Substitutions in a minibinder against a Rhodobacterales LPS-assembly lipoprotein

The starting design was a 65-residue minibinder that laid its first helix across the target, an LPS-assembly lipoprotein from Rhodobacterales. All structures and binding outcomes were computed, and none was tested experimentally.

Target: MSSYSRRSLLLLPLALGACGFAPVYGTGSTGSALQNAVEVSDPDDVDGYLVVRRLEERLGRAAQPTYKLTLAVDSKREALAVNRDSNINRYNIVGTADYVLVEQATGRVVTSGSVDNFTGSSATGTTVATLAAERDARERLMSLLADQIVVRLLSTDLT

Starting design: EPSSKRKIFAALLILERIEEILAGMLEALEEEQRHHHHHNEEIEEAMRAVREMLRQVEDLKKYLQ

Structure prediction before any mutation:
């Protein structure tokens, strides 16, 4: 048994893998079960579309989905109350996304919740710079909301 | 294949990008006119064309919504 220590070393990673990979790689991993298995609801506006697009980037698209993810996305501009002696020149874009994950075959609600976040935008400078800043802030916000939803889904016991 | 709603909102994002480009063209033309101190008819005609394109983009955005 000349390779006993090598076989023992190979078994050691497997033991660590079982403990360290359970959230991601182990049998029954939520990441594996959700990959290409979720149908995301159609959006109702541009904000919803941005969230859906990011979710599908993260989760893949499903030809025969096991789950349906339904969303309600909303956002608004909030002027920062800093230095009211001049024109308001900074905004937050604040967003929320409600979600429900349903198992298609049973109609069981697997998990549901709400996420919120915000991103900053500037209204200073040229018109082009202002429009670009607002577009960038909105897209970043919707990606943050989608990523938060993914984290929530990955933390769920699907069984 | 994307649903009709997804296609519409993807189109609205593209139109928003076009709107940014047109706004930038208008700003550049306005700056050029300010720096000459005298009215340039070619610059003013270009500005009119860009403003009309912006109007058409806004109308299309409304139609898609």
């Amino acid at each position: 048994m000349s390779s006993y220590s090598r076989r023992s070393l190979l078994l050691l990673p497997l033991a660590l893998g079982a403990c360290g990979f359970a959230p991601v790689y182990g049998t029954g991993s939520t990441g594996s079960a959700l990959q290409n298995a979720v149908e995301v609801s159609d959006p109702d506006d541009v904000d919803g579309y941005l969230v859906v697009r990011r979710l599908e980037e993260r989760l893949g698209r499903a030809a025969q989905p096991t789950y349906k993810l339904t969303l309600a996305v909303d956002s608004k501009r909030e002027a920062l109350a800093v230095n009211r002696d001049s024109n308001i020149n900074r905004y937050n874009i604040v967003g929320t996304a409600d979600y429900v994950l349903v198992e298609q075959a049973t109609g069981r609600v697997v998990t549901s919740g709400s996420v919120d976040n915000f991103t900053g935008s500037s209204a200073t400078g040229t018109t082009v710079a202002t429009l670009a800043a607002e577009r960038d802030a909105r897209e970043r916000l919707m990606s943050l909301l989608a990523d938060q939803i993914v984290v929530r889904l990955l933390s769920t016991d699907l069984t | 294949e994307p649903s009709s709603k997804r296609k519409i909102f993807a189109a609205l994002l593209i139109l928003e990008r076009i709107e940014e480009i047109l706004a930038g063209m208008l700003e550049a033309l306005e700056e050029e006119q300010r720096h000459h101190h005298h009215h340039n008819e070619e610059i003013e005609e270009a500005m009119r064309a860009v403003r009309e394109m912006l109007r058409q983009v806004e109308d299309l955005k409304k139609y898609l919504q």

Binder Ser3, Lys5 and Arg6 met an acidic target loop containing Asp42 and Asp44. Binder Phe9, Ala10, Leu12 and Leu13 covered the patch around target Val46 and Tyr49, while Arg17, Glu20 and Glu27 lay along the stretch from target Thr126 to Arg135. Each round altered the best design so far, called the template. Below, residues belong to the binder unless assigned to the target.

1. Arg6 was changed to Tyr and His36 to Phe. Arg6 had formed salt bridges with target Asp42 and Glu56 and hydrogen-bonded to the target's Val40 backbone; His36 had no lasting contact. In the model, the pair appeared to impair binding. No reliable placement emerged, so neither substitution could be singled out.

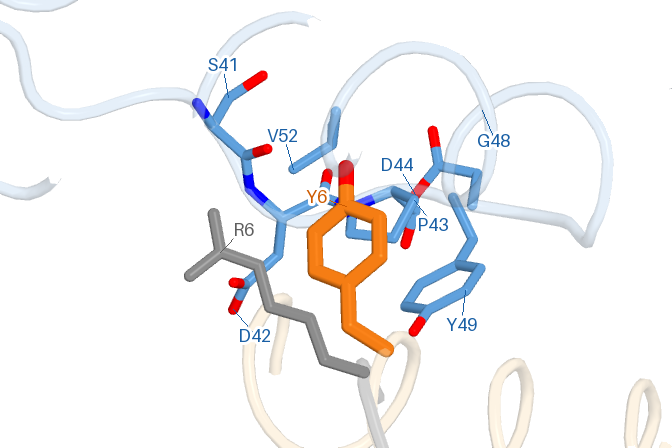
Arg6 to Tyr, overlaid on the template's pose near target Asp42, Pro43 and Tyr49, with the old side chain gray, the new one orange and target residues blue. In every panel, a dashed line is a polar contact in that particular model; a bond that most other predictions lack is treated as absent in the text.

2. This round changed Glu1 to Asp, Lys5 to Arg, Phe9 to Leu and Leu13 to Tyr. Glu1 had been free, Lys5 had paired with target Asp44, and Phe9 and Leu13 had covered target Val46 and Tyr49. Against the template, the variant ranked lower for predicted binding. Its position was uncertain, leaving the cause unresolved.

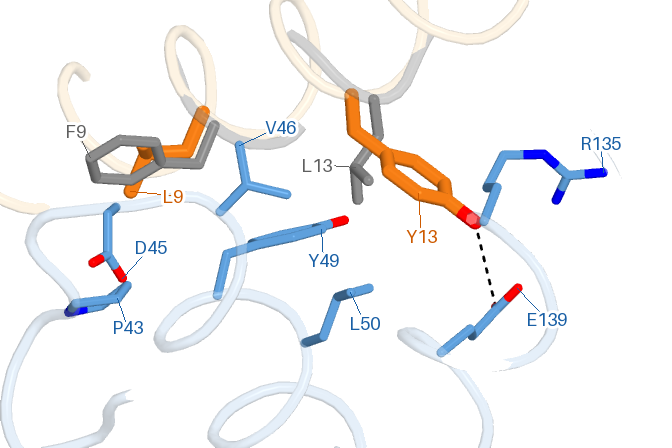
Phe9 to Leu and Leu13 to Tyr near target Val46, Tyr49 and Leu50.

3. Phe9 was changed to Tyr, Arg17 to Glu, Glu20 to Ile and Leu54 to Ile. Phe9 had rested against the target's acidic loop, Arg17 had faced the like charge of target Arg135, Glu20 had paired with that arginine, and Leu54 lay off the interface. Binding was predicted to be tighter, and this variant became the template. Tyr9 added a hydrogen bond to the target's Asp44 backbone, Glu17 paired with target Arg135, and Ile20 lay against target Leu131, Ala132 and Arg135. The unchanged Glu16 gained a salt bridge with target Arg138. Charge relief, the hydrogen bond and nonpolar packing may each have helped.

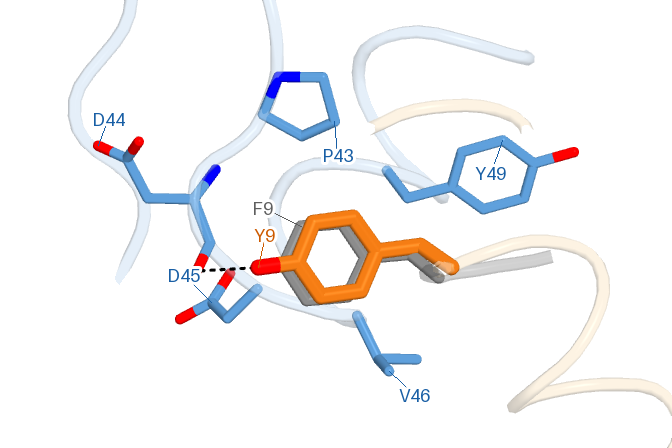
Phe9 to Tyr beside target Pro43, Asp44 and Tyr49.

4. The substitutions were Arg6 to Asn, Glu16 to Pro, Glu17 to Asp and Gly24 to Val. The first three residues had made salt bridges, and Gly24 had grazed target Val128. The computed verdict was greatly reduced binding. No dependable complex was obtained. Proline lacks the backbone NH that a helix needs, making it one plausible cause.

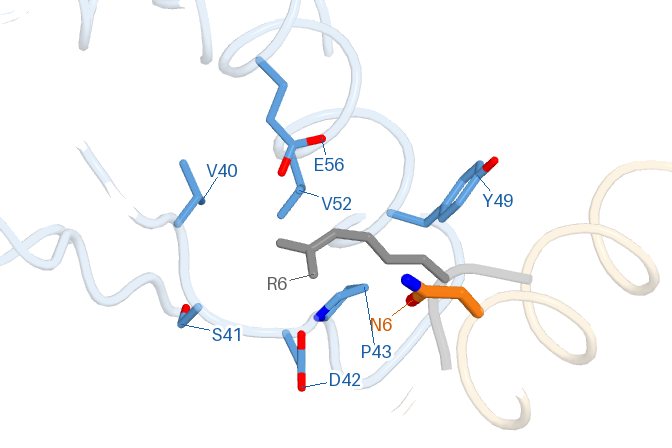
Arg6 to Asn near target Val40, Asp42 and Glu56.

5. Leu13, which touched target Val46, Tyr49 and Leu50, was changed to Trp, and Glu17, paired with target Arg135, to Asp. Predicted binding of this mutant was greatly enhanced, and it became the template. Trp13 kept the leucine's contacts and also reached target Arg135 and Glu139, with a backbone hydrogen bond to the former. Asp17 kept its salt bridge, and Glu16 gained one with target Arg135. The broad indole probably helped by spanning two target helices, although it was not tested alone.

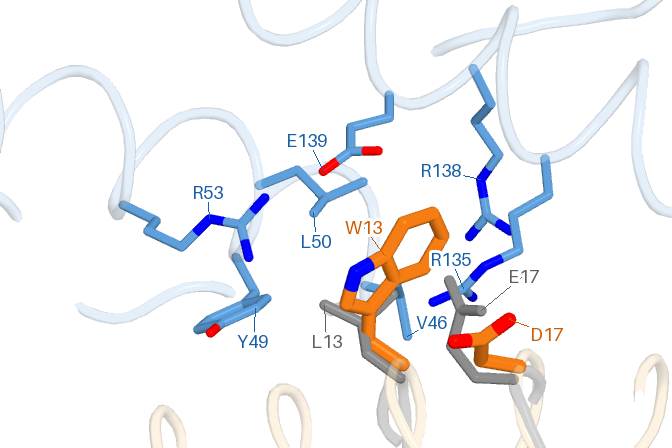
Leu13 to Trp and Glu17 to Asp among target Tyr49, Leu50, Arg135 and Glu139.

6. Glu1, at the edge of target Arg61, was changed to Ile, and the helix-spanning Trp13 to Tyr. The modeled substitutions appeared to weaken binding. Ile1 stayed peripheral, while Tyr13 kept most contacts but met target Glu139 through a hydrogen bond instead of packing. The smaller ring may have filled the site less completely.

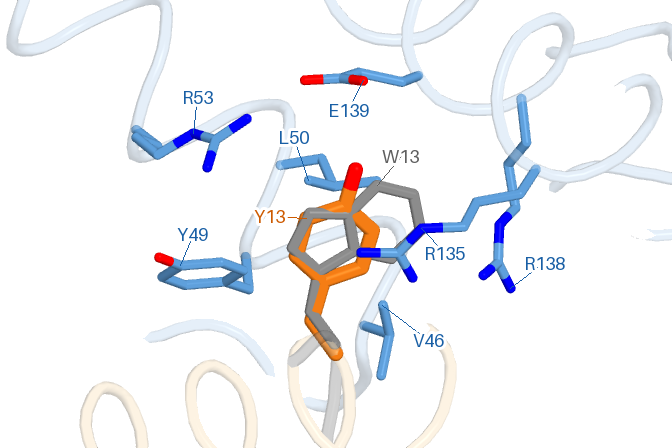
Trp13 to Tyr near target Leu50, Arg135 and Glu139.

7. This round changed Ala10 to Met, Trp13 to Ile, Asp17 to Trp and Glu27 to His. Ala10 and Trp13 had touched target Tyr49, Asp17 had paired with target Arg135, and Glu27 had skimmed target Thr126 and Val128. The variant ranked far below the template for predicted binding. It could not be placed reliably; loss of the ring at position 13 was one possible reason.

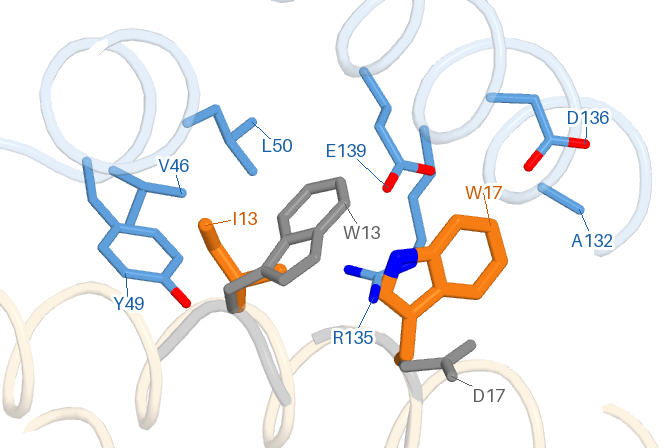
Trp13 to Ile and Asp17 to Trp, overlaid on the template's pose near target Tyr49, Arg135 and Glu139.

8. Glu16 was changed to Asp and Asp17 to Ser. Both had paired with target Arg135, and Glu16 also with target Arg138. Predicted binding was about level with the template, which was retained. The shorter Asp16 reached only target Arg135, and Ser17 made slight contact, suggesting that some of these salt bridges were dispensable.

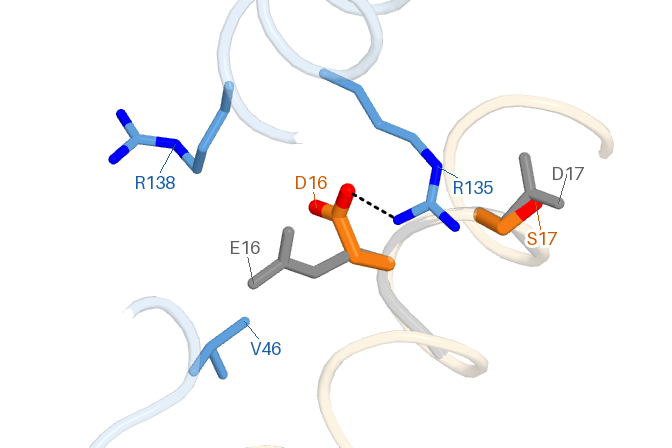
Glu16 to Asp and Asp17 to Ser beside target Arg135 and Arg138.

9. Tyr9 was changed to Arg, and Glu16 and Glu27 to Gln. Tyr9 had covered target Pro43 through Val46 and Tyr49, Glu16 had engaged target Arg135 and Arg138, and Glu27 was peripheral. The model's verdict was sharply reduced binding. Arg9 kept the hydrogen bond but lost target Val46, Gln16 made only a hydrogen bond to target Arg135, and Lys5 lost its salt bridge. A flexible cation probably replaced the flat ring poorly, despite the acidic loop nearby.

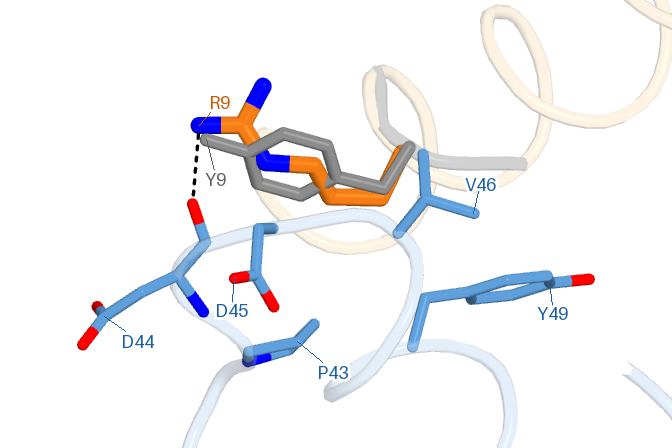
Tyr9 to Arg near target Asp44, Asp45 and Val46.

10. Lys5, which touched target Asp42 and paired with target Asp44, was changed to Arg, and Leu12, just reaching target Val46, to Ile. Binding was predicted to be largely preserved, and the template stood. Arg5 added a hydrogen bond to the target's Pro43 backbone and Ile12 settled against target Val46, but Glu16 lost target Arg135. These conservative exchanges apparently offered no net gain.

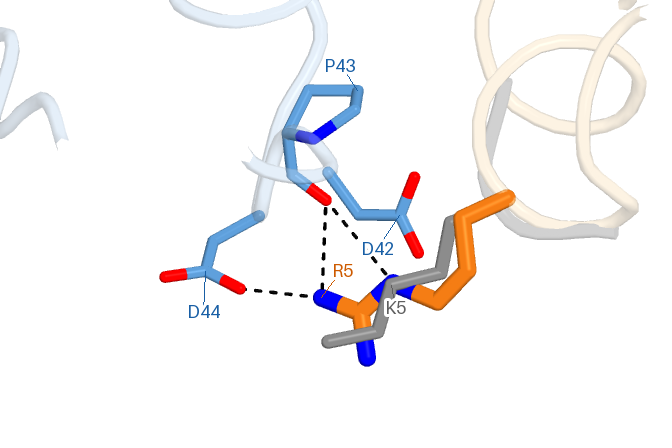
Lys5 to Arg beside target Asp42, Pro43 and Asp44.

11. Tyr9, lying along the target's acidic loop, was changed to Val, and Ala10, against target Tyr49, to Tyr. As modeled, the pair appeared to impair binding severely. Val9 lost target Pro43 and Asp44, Tyr10 found no new partner, and the loop contacts of Lys5 and Arg6 thinned. Valine was probably too short to reach along the loop.

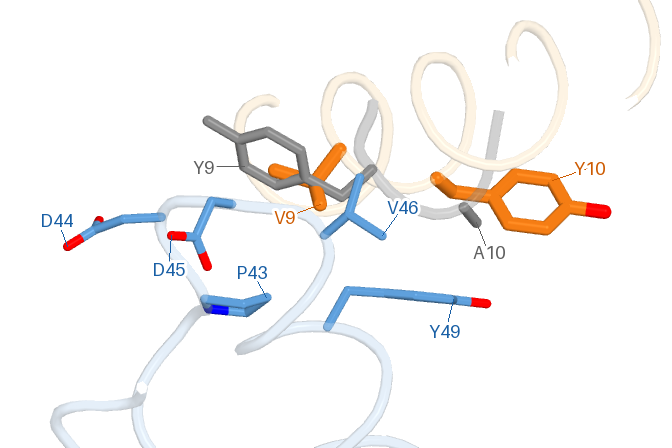
Tyr9 to Val and Ala10 to Tyr near target Pro43, Asp44 and Tyr49.

12. The substitutions were Arg6 to Leu, Trp13 to Val and Ala23 to Lys. Arg6 had paired with target Asp42 and Glu56, Trp13 had spanned the target helices, and Ala23 had brushed target Val128. Compared with the template, the variant ranked much lower for predicted binding. Leu6 made only nonpolar contacts, Val13 retained only target Tyr49, and Ile20 lost target Leu131. The vacated tryptophan site was a likely contributor.

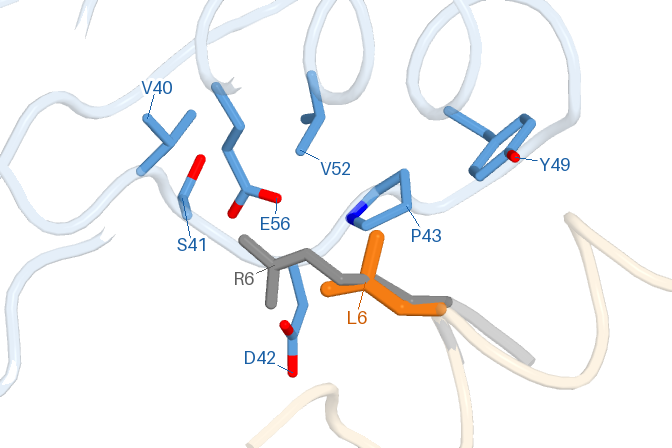
Arg6 to Leu near target Pro43, Tyr49 and Val52.

13. Glu16, paired with target Arg135 and Arg138, was changed to Gln, and Gly24, near target Val128, to Ala. Binding was expected to be on par with the template, which stayed. Gln16 lay against target Arg135 and hydrogen-bonded to it, while Ala24 remained marginal. A neutral polar group apparently sufficed here, pointing toward Arg9 as the liability in round 9.

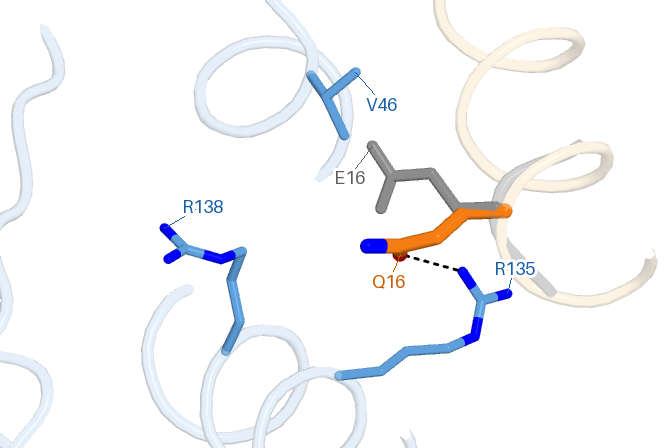
Glu16 to Gln beside target Arg135 and Arg138.

14. Tyr9, hydrogen-bonded to the target's Asp44 backbone, was changed to Phe, and the helix-spanning Trp13 to Leu. The predicted verdict was much weaker binding. Phe9 kept the packing but lacked the hydrogen bond, and Leu13 no longer packed against target Val46, Arg135 or Glu139. The hydroxyl, the indole or both probably mattered.

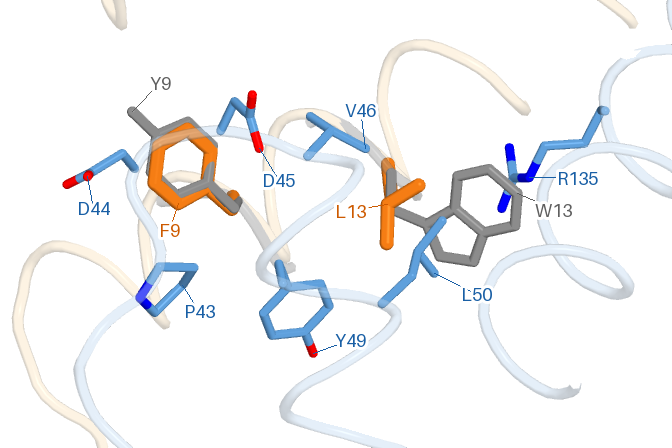
Tyr9 to Phe and Trp13 to Leu near target Asp44, Val46 and Arg135.

15. Tyr9, Leu12, Asp17 and Ile20 were each changed to Phe. They had touched, respectively, the target's acidic loop, Val46 (faintly), Arg135, and Leu131, Ala132 and Arg135. Modeled binding was greatly diminished. The hydrogen bond at position 9 and the salt bridges at 16 and 17 disappeared, and Phe20 shifted toward target Val128. Aromatic bulk apparently could not replace the polar contacts.

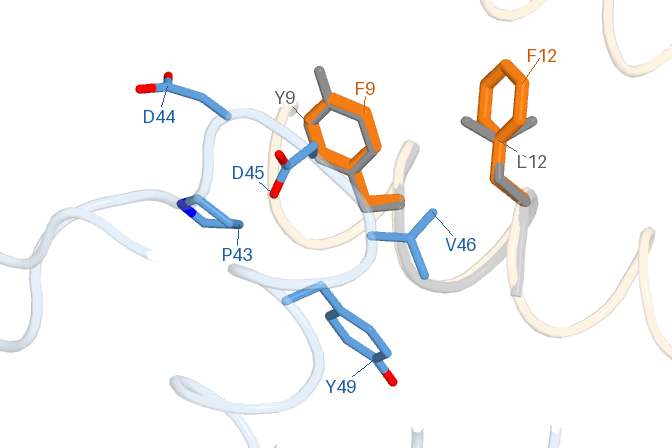
Tyr9 to Phe and Leu12 to Phe near target Asp44 and Val46.

16. Arg6 was changed to Tyr, Ile14 to Glu and Asp17 to Gly. Arg6 had paired with target Asp42 and Glu56, Ile14 had no lasting contact, and Asp17 had paired with target Arg135. In the model, the substitutions appeared to enhance binding, and the variant became the template. Tyr6 lay against target Pro43, Tyr49, Val52 and Arg53, Glu14 and Gly17 only grazed target Arg135, and Glu1 gained a backbone hydrogen bond with target Arg61. Ring packing may have offset the lost salt bridges. However, Tyr6 had also appeared in round 1, so any benefit probably depended on the accompanying residues.

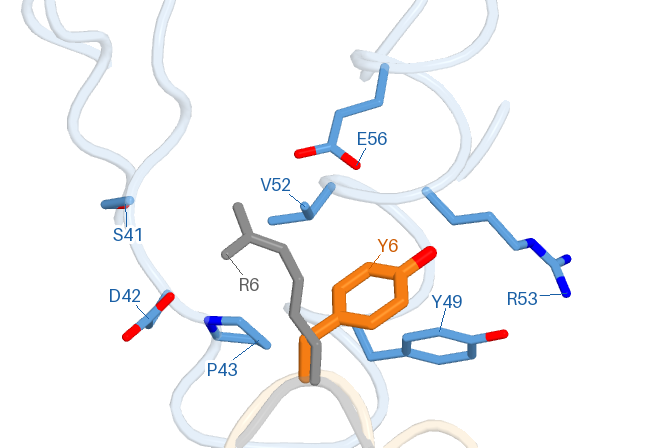
Arg6 to Tyr among target Pro43, Tyr49, Val52 and Arg53.

17. Met25 was changed to Ile, Glu42 to Ala and Glu44 to Asn; none had consistently touched the target. The variant ranked about equally for predicted binding, so the template stood. The new residues also stayed off the interface, which probably explained the result.

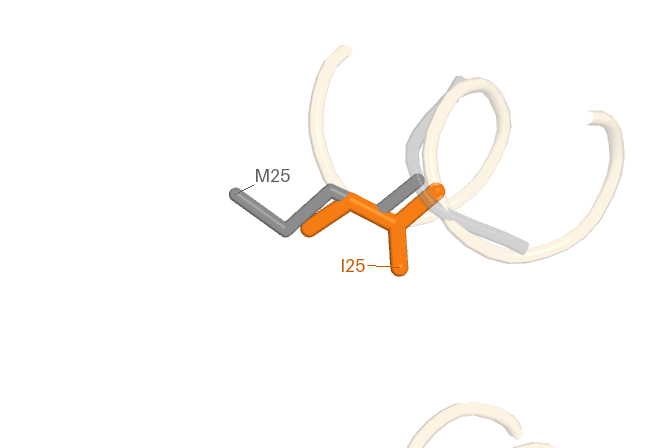
Met25 to Ile, with no target residue close enough to draw.

18. Glu44 was changed to Asn and Ala49 to Glu, both on the binder's second helix and clear of the target. Predicted binding remained close to that of the template, which was kept. Neither replacement reached the target, consistent with this helix serving as a scaffold.

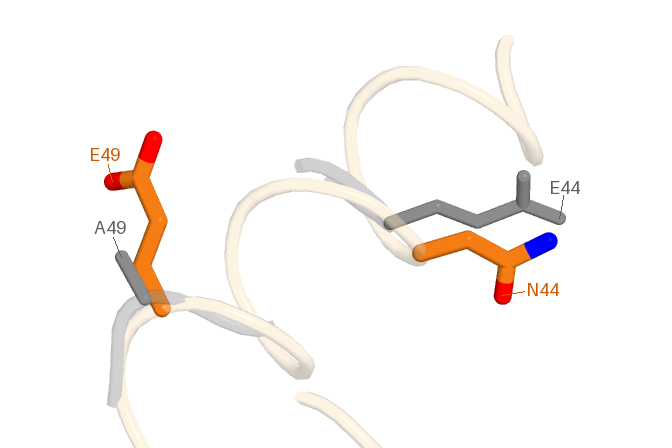
Glu44 to Asn and Ala49 to Glu, with no target residue close enough to draw.

19. This round changed Glu1 to Gln, Tyr9 to Phe, Glu16 to Arg and Glu27 to Lys. Glu1 and Tyr9 had hydrogen-bonded to target Arg61 and Asp44, respectively, Glu16 had paired with target Arg135 and Arg138, and Glu27 had rested against target Thr126 and Val128. The computed verdict was greatly reduced binding. The binder shifted, losing those hydrogen bonds and salt bridges, and Lys27 left the target. Repulsion between Arg16 and the target arginines plausibly contributed.

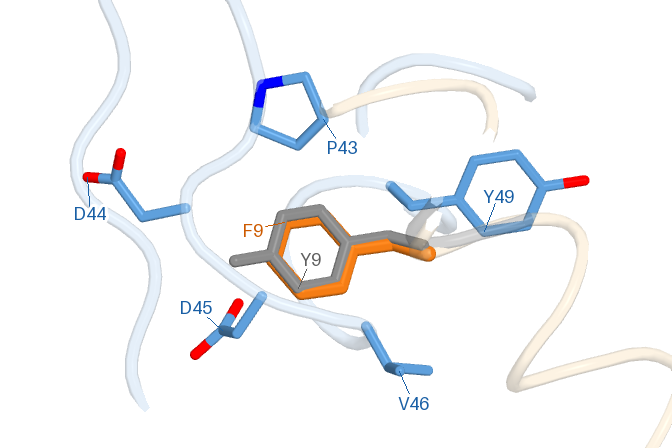
Tyr9 to Phe near target Pro43, Asp44 and Tyr49.

The best design came from round 16. Its interface was modeled with confidence, and its predicted binding far exceeded that of the start. It carried Arg6 to Tyr, Phe9 to Tyr, Leu13 to Trp, Ile14 to Glu, Arg17 to Gly, Glu20 to Ile and Leu54 to Ile.

Final design: EPSSKYKIYAALWELEGIEIILAGMLEALEEEQRHHHHHNEEIEEAMRAVREMIRQVEDLKKYLQ

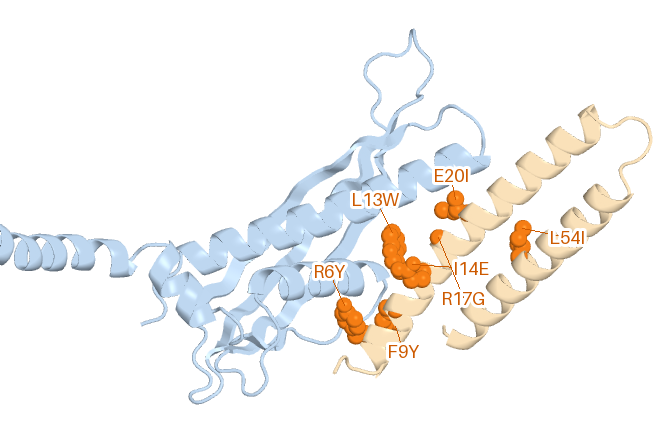
The final complex, with the target pale blue, the binder pale orange and side chains that differ from the start as orange spheres.

Overall, the predictions favored a helix carrying Tyr9, whose ring covered the target's acidic loop and whose hydroxyl could bond to its backbone, and Trp13, which reached from target Val46 and Tyr49 across to Arg135 and Glu139. Every variant that replaced either ranked lower, though always with other substitutions present. The best model also placed a ring at position 6 against target Tyr49 and Val52, a cation at 5 beside target Asp44, and an aliphatic side chain at 20 against target Leu131 and Ala132. Facing target Arg135 and Arg138, the predictions accepted acidic or neutral polar residues at 16 and acidic or small ones at 17. They argued against positive charge or bulky rings at those positions, proline within the helix, and smaller side chains at 9 and 13.